Mutating a minibinder against a TfoX/Sxy family protein

The target is a TfoX/Sxy family protein, or possibly one domain of it, from a Chloroflexota bacterium. Its binding site combines strands and loops rich in phenylalanine and methionine.

Target sequence: MPREMPKFTKTPPEVVAAFDGASPARSDIARKTMFSYPALFVNGNMFAFTFGPKIAVRLDETGRAKATKAGARRFEPMPGRPMGEYVEVPAKDMKGASLKRWIADGLAYAETLPAKTAKTKKTASKNTSKKANK

Starting binder, a helical design of 90 residues: QLLDVSRERFTPEEREQALEVMRAILAPDHPAEPDPEEIRIAYLMYADMPRVLGVIRYALYLRGLLGSDPEKARAAREQARAIRRQLRAQ

This is the structural model for those sequences.
């Protein structure tokens, strides 16, 4: 059986528009690009991005369990290779209020994570170790 | 440090993928500093294509140099052109 080859698929313009329309309007949320795919970050932690025709959001263990019950699958950039804490937004939810809810849930989880910047991450790592020992 | 693709045997599909990811990573709107999640996605996508993964890592390195001093940026552009030329010639 031939192996499936990776495909660097451009995100359709309507998916990009839906993603941007569903993104929270906050100054502390950064929009960056990964392989031409838009991605959202809060405090240096990624929580949502497009990947070809798909959208993925980052959730904690409880959020992933709820998402699975709601029909979501683990996000897999290649079949059989799930990526960490990410779930794929179900096709029925890829725009409007449904998508806003998915992205907001990802944001809520990411806001619980330690802040990440090149300077802050290095300093926070040292300080976290010392604080944890105290 | 230089990537030498002339000594690798890329398949036509690997060449197409390598050229496409170089174009996307070296684009002006791509951040100069890669996020670790981008690297993680690359590893998951290209686990079976280590030659393309090597090109991705090197393109991310060159992208950082494009945002640095003019001499390094010029050298990075020259290296990127050379790699793309070599991939197209295979």
């Amino acid at each position: 059986m031939p192996r499936e080859m990776p495909k660097f698929t451009k995100t359709p313009p309507e998916v990009v528009a839906a993603f941007d329309g569903a993104s929270p309007a906050r100054s502390d949320i950064a929009r960056k690009t990964m392989f031409s795919y838009p991605a959202l970050f809060v405090n240096g932690n990624m929580f949502a991005f497009t990947f070809g025709p798909k959208i993925a959001v980052r959730l904690d263990e409880t959020g992933r369990a709820k998402a699975t019950k709601a029909g979501a699958r683990r996000f897999e950039p290649m079949p059989g290779r799930p990526m960490g804490e990410y779930v794929e937004v179900p096709a029925k939810d890829m725009k409007g209020a449904s998508l806003k809810r998915w992205i907001a849930d990802g944001l809520a989880y990411a806001e619980t994570l330690p802040a990440k910047t090149a300077k802050t991450k290095k300093t926070a790592s040292k300080n976290t170790s010392k604080k944890a020992n105290k | 440090q230089l990537l030498d693709v002339s000594r690798e045997r890329f398949t036509p599909e690997e060449r197409e993928q390598a050229l496409e990811v170089m174009r996307a990573i070296l684009a002006p709107d791509h951040p100069a500093e890669p996020d670790p999640e981008e690297i993680r996605i690359a590893y998951l996508m290209y686990a079976d294509m280590p030659r393309v993964l090597g090109v991705i890592r090197y393109a991310l390195y060159l992208r950082g140099l494009l945002g640095s001093d003019p001499e390094k940026a010029r050298a990075a552009r020259e290296q990127a052109r050379a790699i793309r030329r070599q991939l197209r010639a295979q």

The target's strands contribute M34, F41, M46, F49 and F51, and its loops add the stretch from R3 to F8, along with F35, P77, R81 and M83. The binder meets them mainly through its first two helices and adjoining loops. All structures and changes in binding described here are computed, not measured. Each variant is made from, and compared with, the best binder so far, called the incumbent.

1. Mutating E to L at position 37, in helix 2, is predicted to be damaging. The glutamate lies against target M46 and M83, whereas leucine keeps only M46, although binder M45 gains contact with target P6. Leucine might seem a natural partner for methionines, but its shorter, branched shape may span this pair less well.

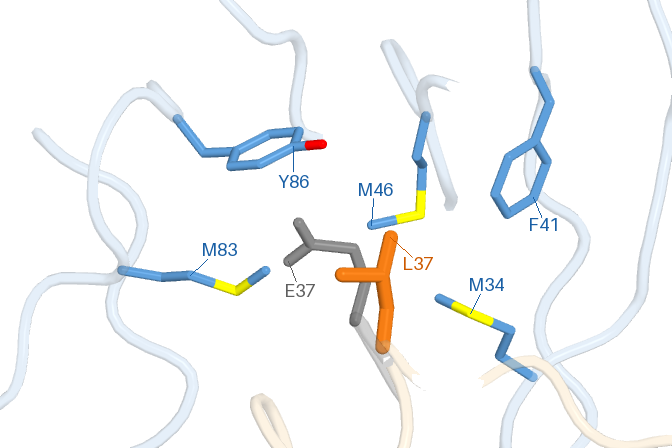
E to L at position 37 near target M34, F41, M46, M83 and Y86, with the old side chain gray, the new one orange and target residues blue. Throughout, dashed lines are the polar contacts of just the one model drawn; the text counts only contacts that most of the models share.

2. With E to H at position 38, also in helix 2, predicted affinity falls sharply. The glutamate rests against target M34 and F35 and hydrogen bonds to the F35 backbone. The variant has no reliably modelled complex, but a plausible inference is that a histidine ring cannot replace the carboxylate as a backbone partner.

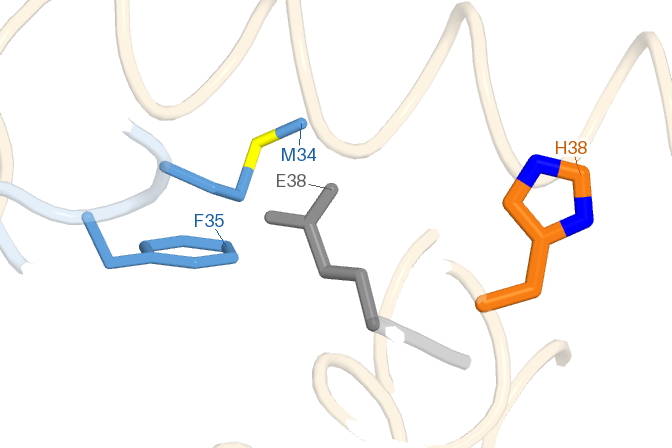
E to H at position 38, beside target M34 and F35.

3. Changing E to N at position 38 is strongly disfavored by the calculation. Again, no dependable binding arrangement emerges. Asparagine can form hydrogen bonds, but it is shorter and uncharged, which suggests that polarity alone is not enough to engage the backbone of target F35.

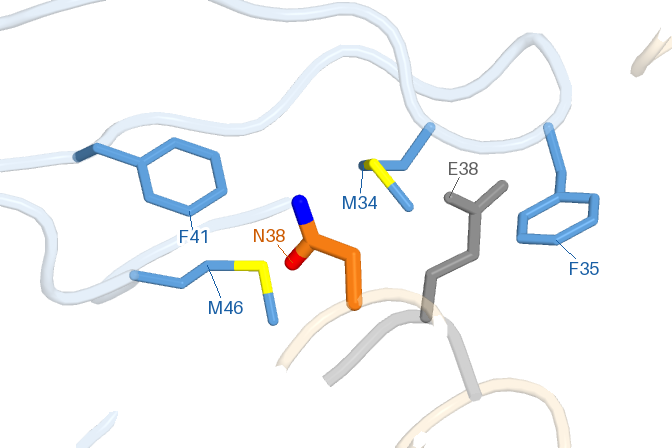
E to N at position 38, with target M34, F35, F41 and M46.

4. A variant combining A to L at position 32, Y to F at position 58 and A to I at position 80 underperforms badly in silico. These positions, in a loop, helix 3 and helix 4 respectively, have no lasting contact with the target in the incumbent, yet the variant cannot be placed with confidence. The contacts do not explain the loss.

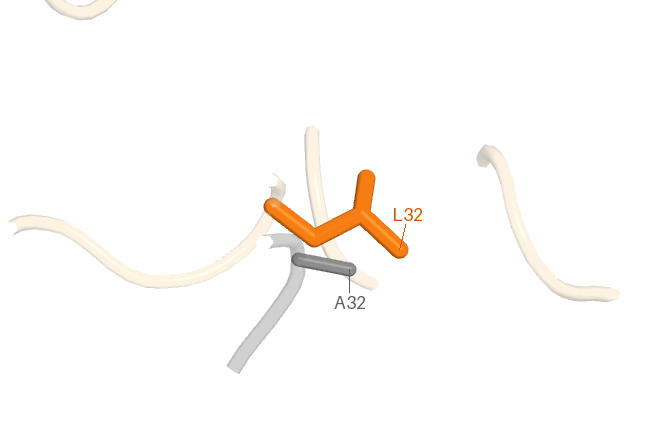
A to L at position 32, overlaid on the incumbent's pose, with no target residue near enough to draw.

5. Predicted affinity drops steeply on mutating Q to F at position 17, in helix 1. The glutamine only grazes target P6, K7 and F8, and the variant's placement is uncertain. A rigid ring may fit poorly where a flexible polar side chain sits, even with an aromatic neighbor available.

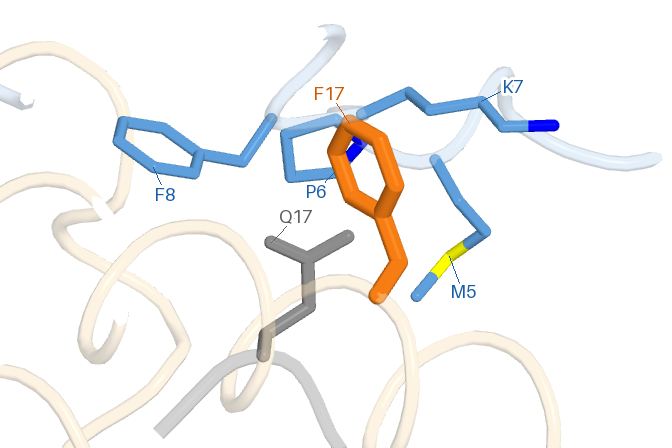
Q to F at position 17, overlaid on the incumbent's pose near target M5, P6, K7 and F8.

6. The mutation A to V at position 18, in helix 1, is predicted to be advantageous. Neither residue steadily touches the target in this comparison, but other contacts change: binder E14 and Q17 settle against target M5, and binder I41 gains target F8 as binder E20 loses it. The larger side chain may act indirectly, adjusting how the helices sit. This variant becomes the incumbent.

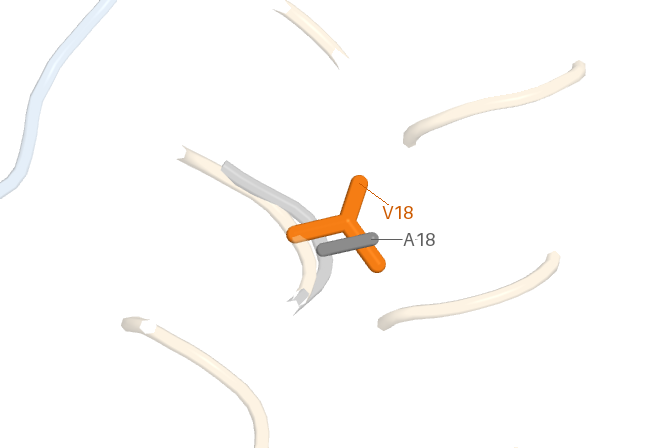
A to V at position 18, with no target residue close enough to show.

7. Together, R to E at position 51, L to F at position 60 and L to Q at position 65 are favored by the calculation. None of these helix 3 positions has a steady target contact beforehand. Now binder E51 forms a salt bridge with target R3 and binder F60 leans on target F35, while binder Q65 stays clear. Binder E14 also pairs with target R3, and binder E37 reaches target Y86. Opposite charges and aromatic packing are both plausible contributors, but their effects cannot be separated. All three mutations are carried forward.

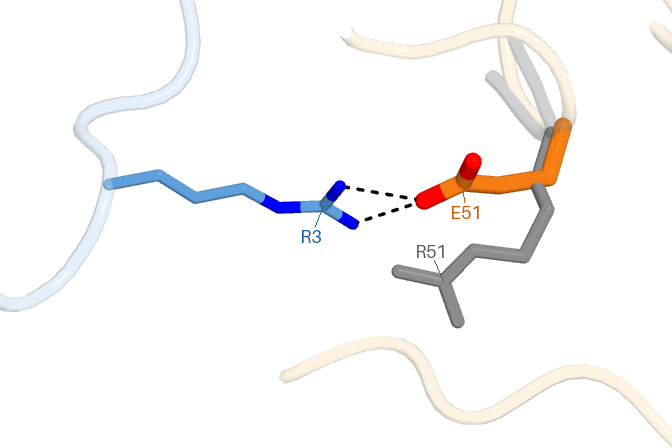
R to E at position 51, with target R3.

8. Combining E to A at position 16, V to L at position 21 and E to D at position 33 is predicted to be severely damaging. The binder shifts on the target: in helix 1, V21 touches target F8 and F35, but L21 lies against target R3 and M5 instead. Binder E14 and Q17 lose target M5, and binder R9 comes near the like-charged target R81. Binder positions 16 and 33 have no steady contact before or after, and which mutation drives the shift is unresolved.

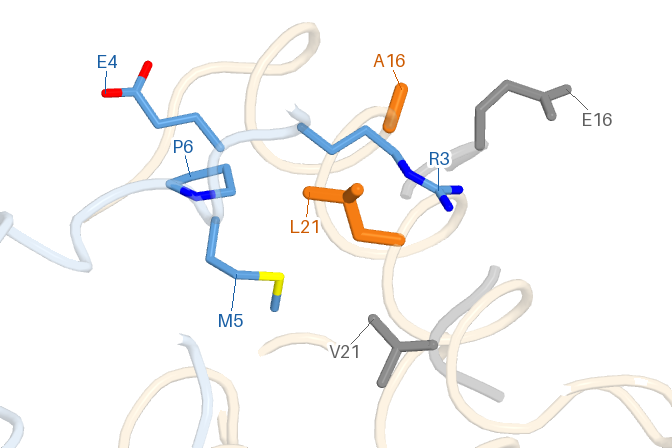
V to L at position 21 and E to A at position 16, with target R3, E4, M5 and P6 and the incumbent overlaid on the new pose.

9. The calculation heavily disfavors V to W at position 21, D to I at position 35 and V to I at position 52. In the incumbent, V21 meets target F8 and F35, loop residue D35 meets target F41, and V52 in helix 3 meets target M5. The variant yields no trustworthy complex. Tryptophan may be too bulky beside the two phenylalanines, though either accompanying mutation could contribute.

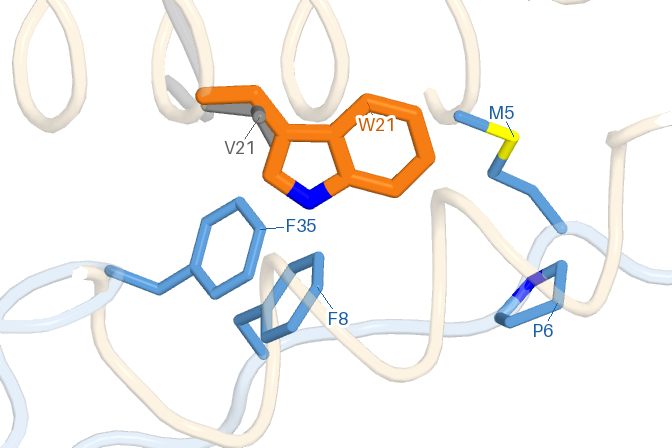
V to W at position 21, overlaid on the incumbent's pose near target M5, P6, F8 and F35.

10. With V to P at position 21, A to G at position 42 and E to K at position 51, predicted affinity falls a long way. The proline still touches target F8 and F35, and the glycine, like the alanine, only brushes F35. The lysine loses the salt bridge to target R3, and binder Y46 loses its hydrogen bond to the target P6 backbone. Proline and glycine both tend to destabilize helices, so a weakened scaffold may be part of the cause.

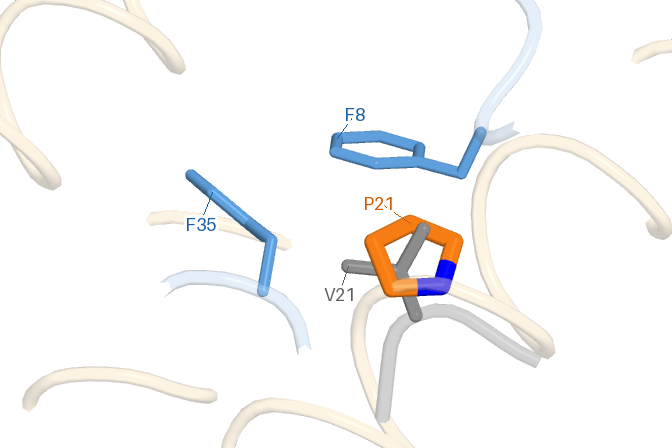
V to P at position 21, beside target F8 and F35.

11. The set of R to D at position 23, M to F at position 45 and E to K at position 51 greatly underperforms in silico. In the incumbent, R23 in helix 1 skims target S36, M45 in helix 2 nestles among target P6, F8, F51 and P77, and E51 pairs with target R3. No reliable placement is found for the variant. Flexible methionine may suit that hydrophobic cluster better than a rigid ring, but the two charge reversals cloud the inference.

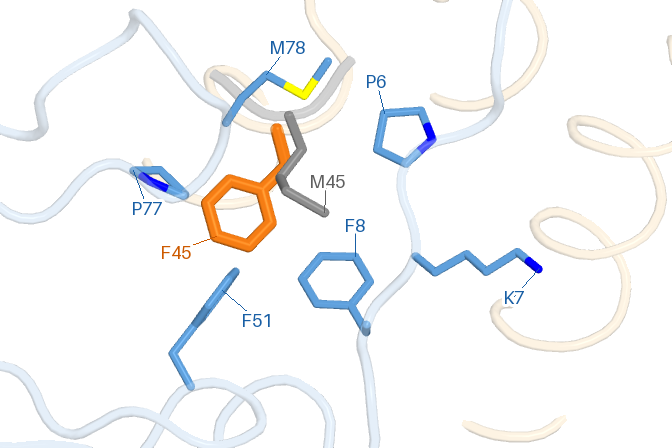
M to F at position 45, overlaid on the incumbent's pose among target P6, K7, F8, F51, P77 and M78.

12. Mutating D to L at position 35, A to I at position 42 and M to D at position 49 is predicted to be highly damaging. Beforehand, binder D35 touches target F41, binder A42 just reaches target F35, and the binder's loop residue M49 lies along target R3, M5 and P6. The new contacts cannot be modelled dependably. Aspartate may sacrifice nonpolar packing, or isoleucine may crowd a space that suits alanine.

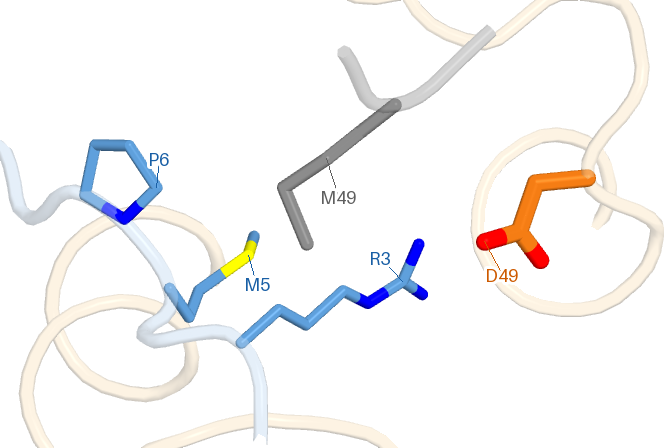
M to D at position 49, overlaid on the incumbent's pose beside target R3, M5 and P6.

13. With V to L at position 21, L to A at position 44 and M to H at position 49, predicted affinity rises. Binder L21 keeps target F8 and F35 this time, so leucine does not inevitably cause the shift in variant 8. In helix 2, A44 gives up packing against target P77, R81 and M83 but retains the hydrogen bond from its own backbone to R81, which needs no large side chain. Binder H49 stays against target M5 and adds a hydrogen bond to the target E4 backbone. Binder D29 and H30 gain backbone hydrogen bonds with target T33, while the salt bridges to target R3 and R81 disappear. The new bonds may outweigh these losses, though no single mutation can be credited. All three pass into the incumbent.

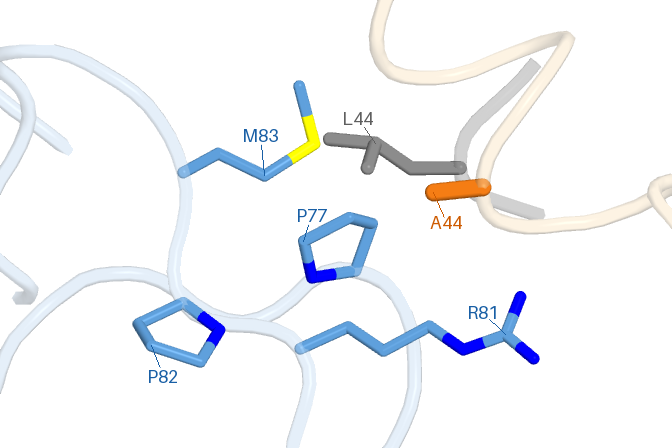
L to A at position 44, with target P77, R81, P82 and M83.

14. A variant with V to D at position 18, E to K at position 37 and I to L at position 41 is strongly disfavored by the calculation. By now, binder V18 touches target M5, binder E37 spans target M46, F49, M83 and Y86, and binder I41, in helix 2, sits among target M34, F35, F49, F51, F75 and P77. The variant finds no convincing fit. Reshaping so central a side chain could be costly, as could either change in charge.

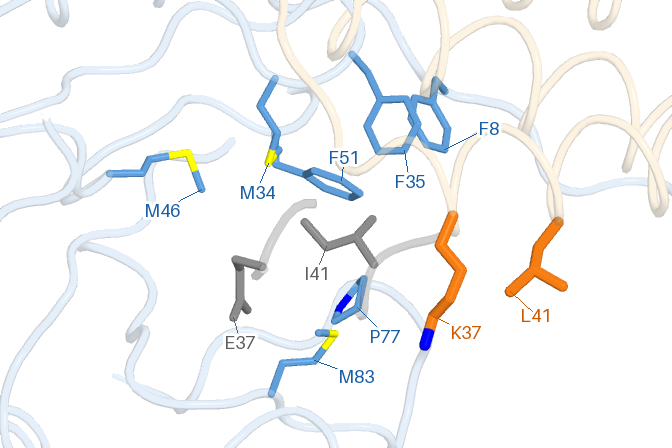
I to L at position 41 and E to K at position 37, overlaid on the incumbent's pose with target F8, M34, F35, M46, F51, P77 and M83.

15. Changing E to R at position 38 makes predicted affinity plunge. Arginine keeps contact with target M34 and F35 and adds M46, but loses the hydrogen bond to the F35 backbone. Binder D29 and H30 also lose hydrogen bonds with target T33, as does binder D35 with target M46. An arginine side chain donates hydrogen bonds where glutamate accepts them, and extra packing apparently cannot compensate.

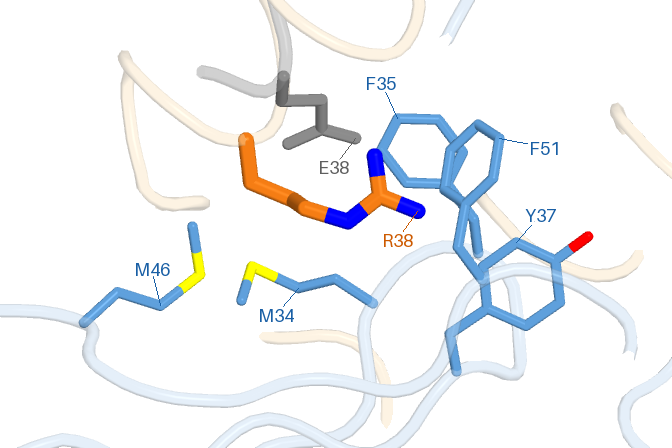
E to R at position 38, with target M34, F35, Y37, M46 and F51.

16. The combination of V to I at position 18, D to N at position 29 and E to D at position 38 underperforms by a wide margin in silico. Binder I18 loses target M5, and loop residue N29 only brushes target T33, where aspartate forms hydrogen bonds. Binder D38 keeps target M34 but loses both packing and hydrogen bonding with target F35. Aspartate has glutamate's charge but is one carbon shorter, so reach probably matters, although the other mutations may share the blame.

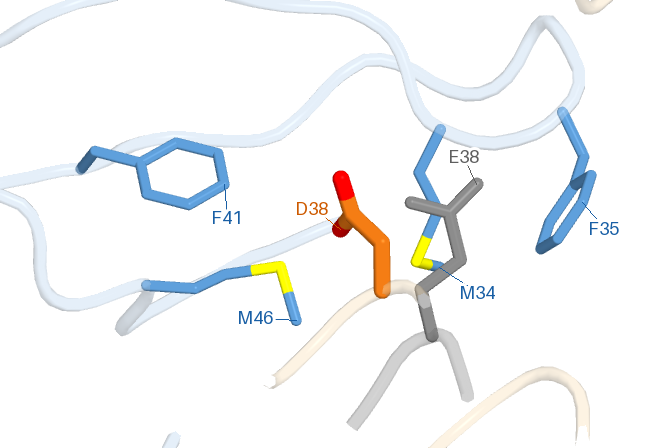
E to D at position 38, near target M34, F35, F41 and M46.

The best design overall is variant 13, which far outperforms the start in silico and has a confidently predicted interface. It carries V18, L21, A44, H49, E51, F60 and Q65.

Final sequence: QLLDVSRERFTPEEREQVLELMRAILAPDHPAEPDPEEIRIAYAMYADHPEVLGVIRYAFYLRGQLGSDPEKARAAREQARAIRRQLRAQ

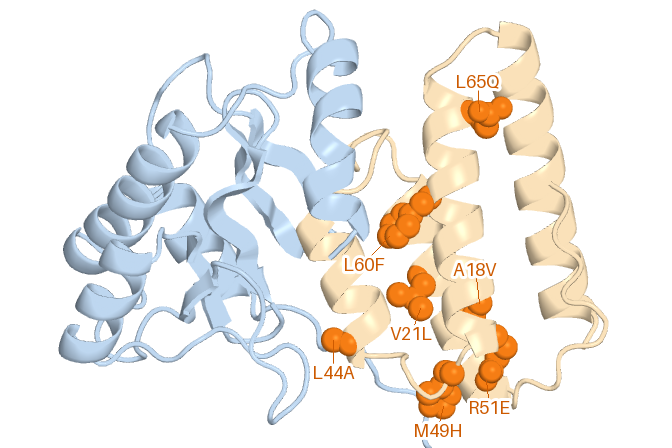
The final complex, with the target pale blue, the binder pale orange and side chains that differ from the start as orange spheres.

The predictions favor a binder with a hydrophobic center. Binder I41 and M45 fill the patch around target F51 and P77, binder L21 and I25 cover target F35, and binder V18, Y46 and V52 gather around target M5. Medium-sized nonpolar side chains appear to suit binder positions 18, 21, 41 and 45, while alanine can suffice at position 44.

Around that center, the predictions favor hydrogen bonds to the target's backbone, made by binder D29, D35, E38, Y46 and H49. The clearest preference is glutamate at position 38, where histidine, asparagine and arginine each bring a large predicted loss. Glutamate is also preferred over leucine at position 37, whereas salt bridges to target R3 and R81 seem dispensable. The calculations argue against replacing either glutamate or placing phenylalanine at position 17. More tentatively, because these mutations appear only in combinations, they discourage proline or glycine in the interface helices, aromatic rings at positions 21 and 45, aspartate at positions 18 and 49, and lysine at position 51.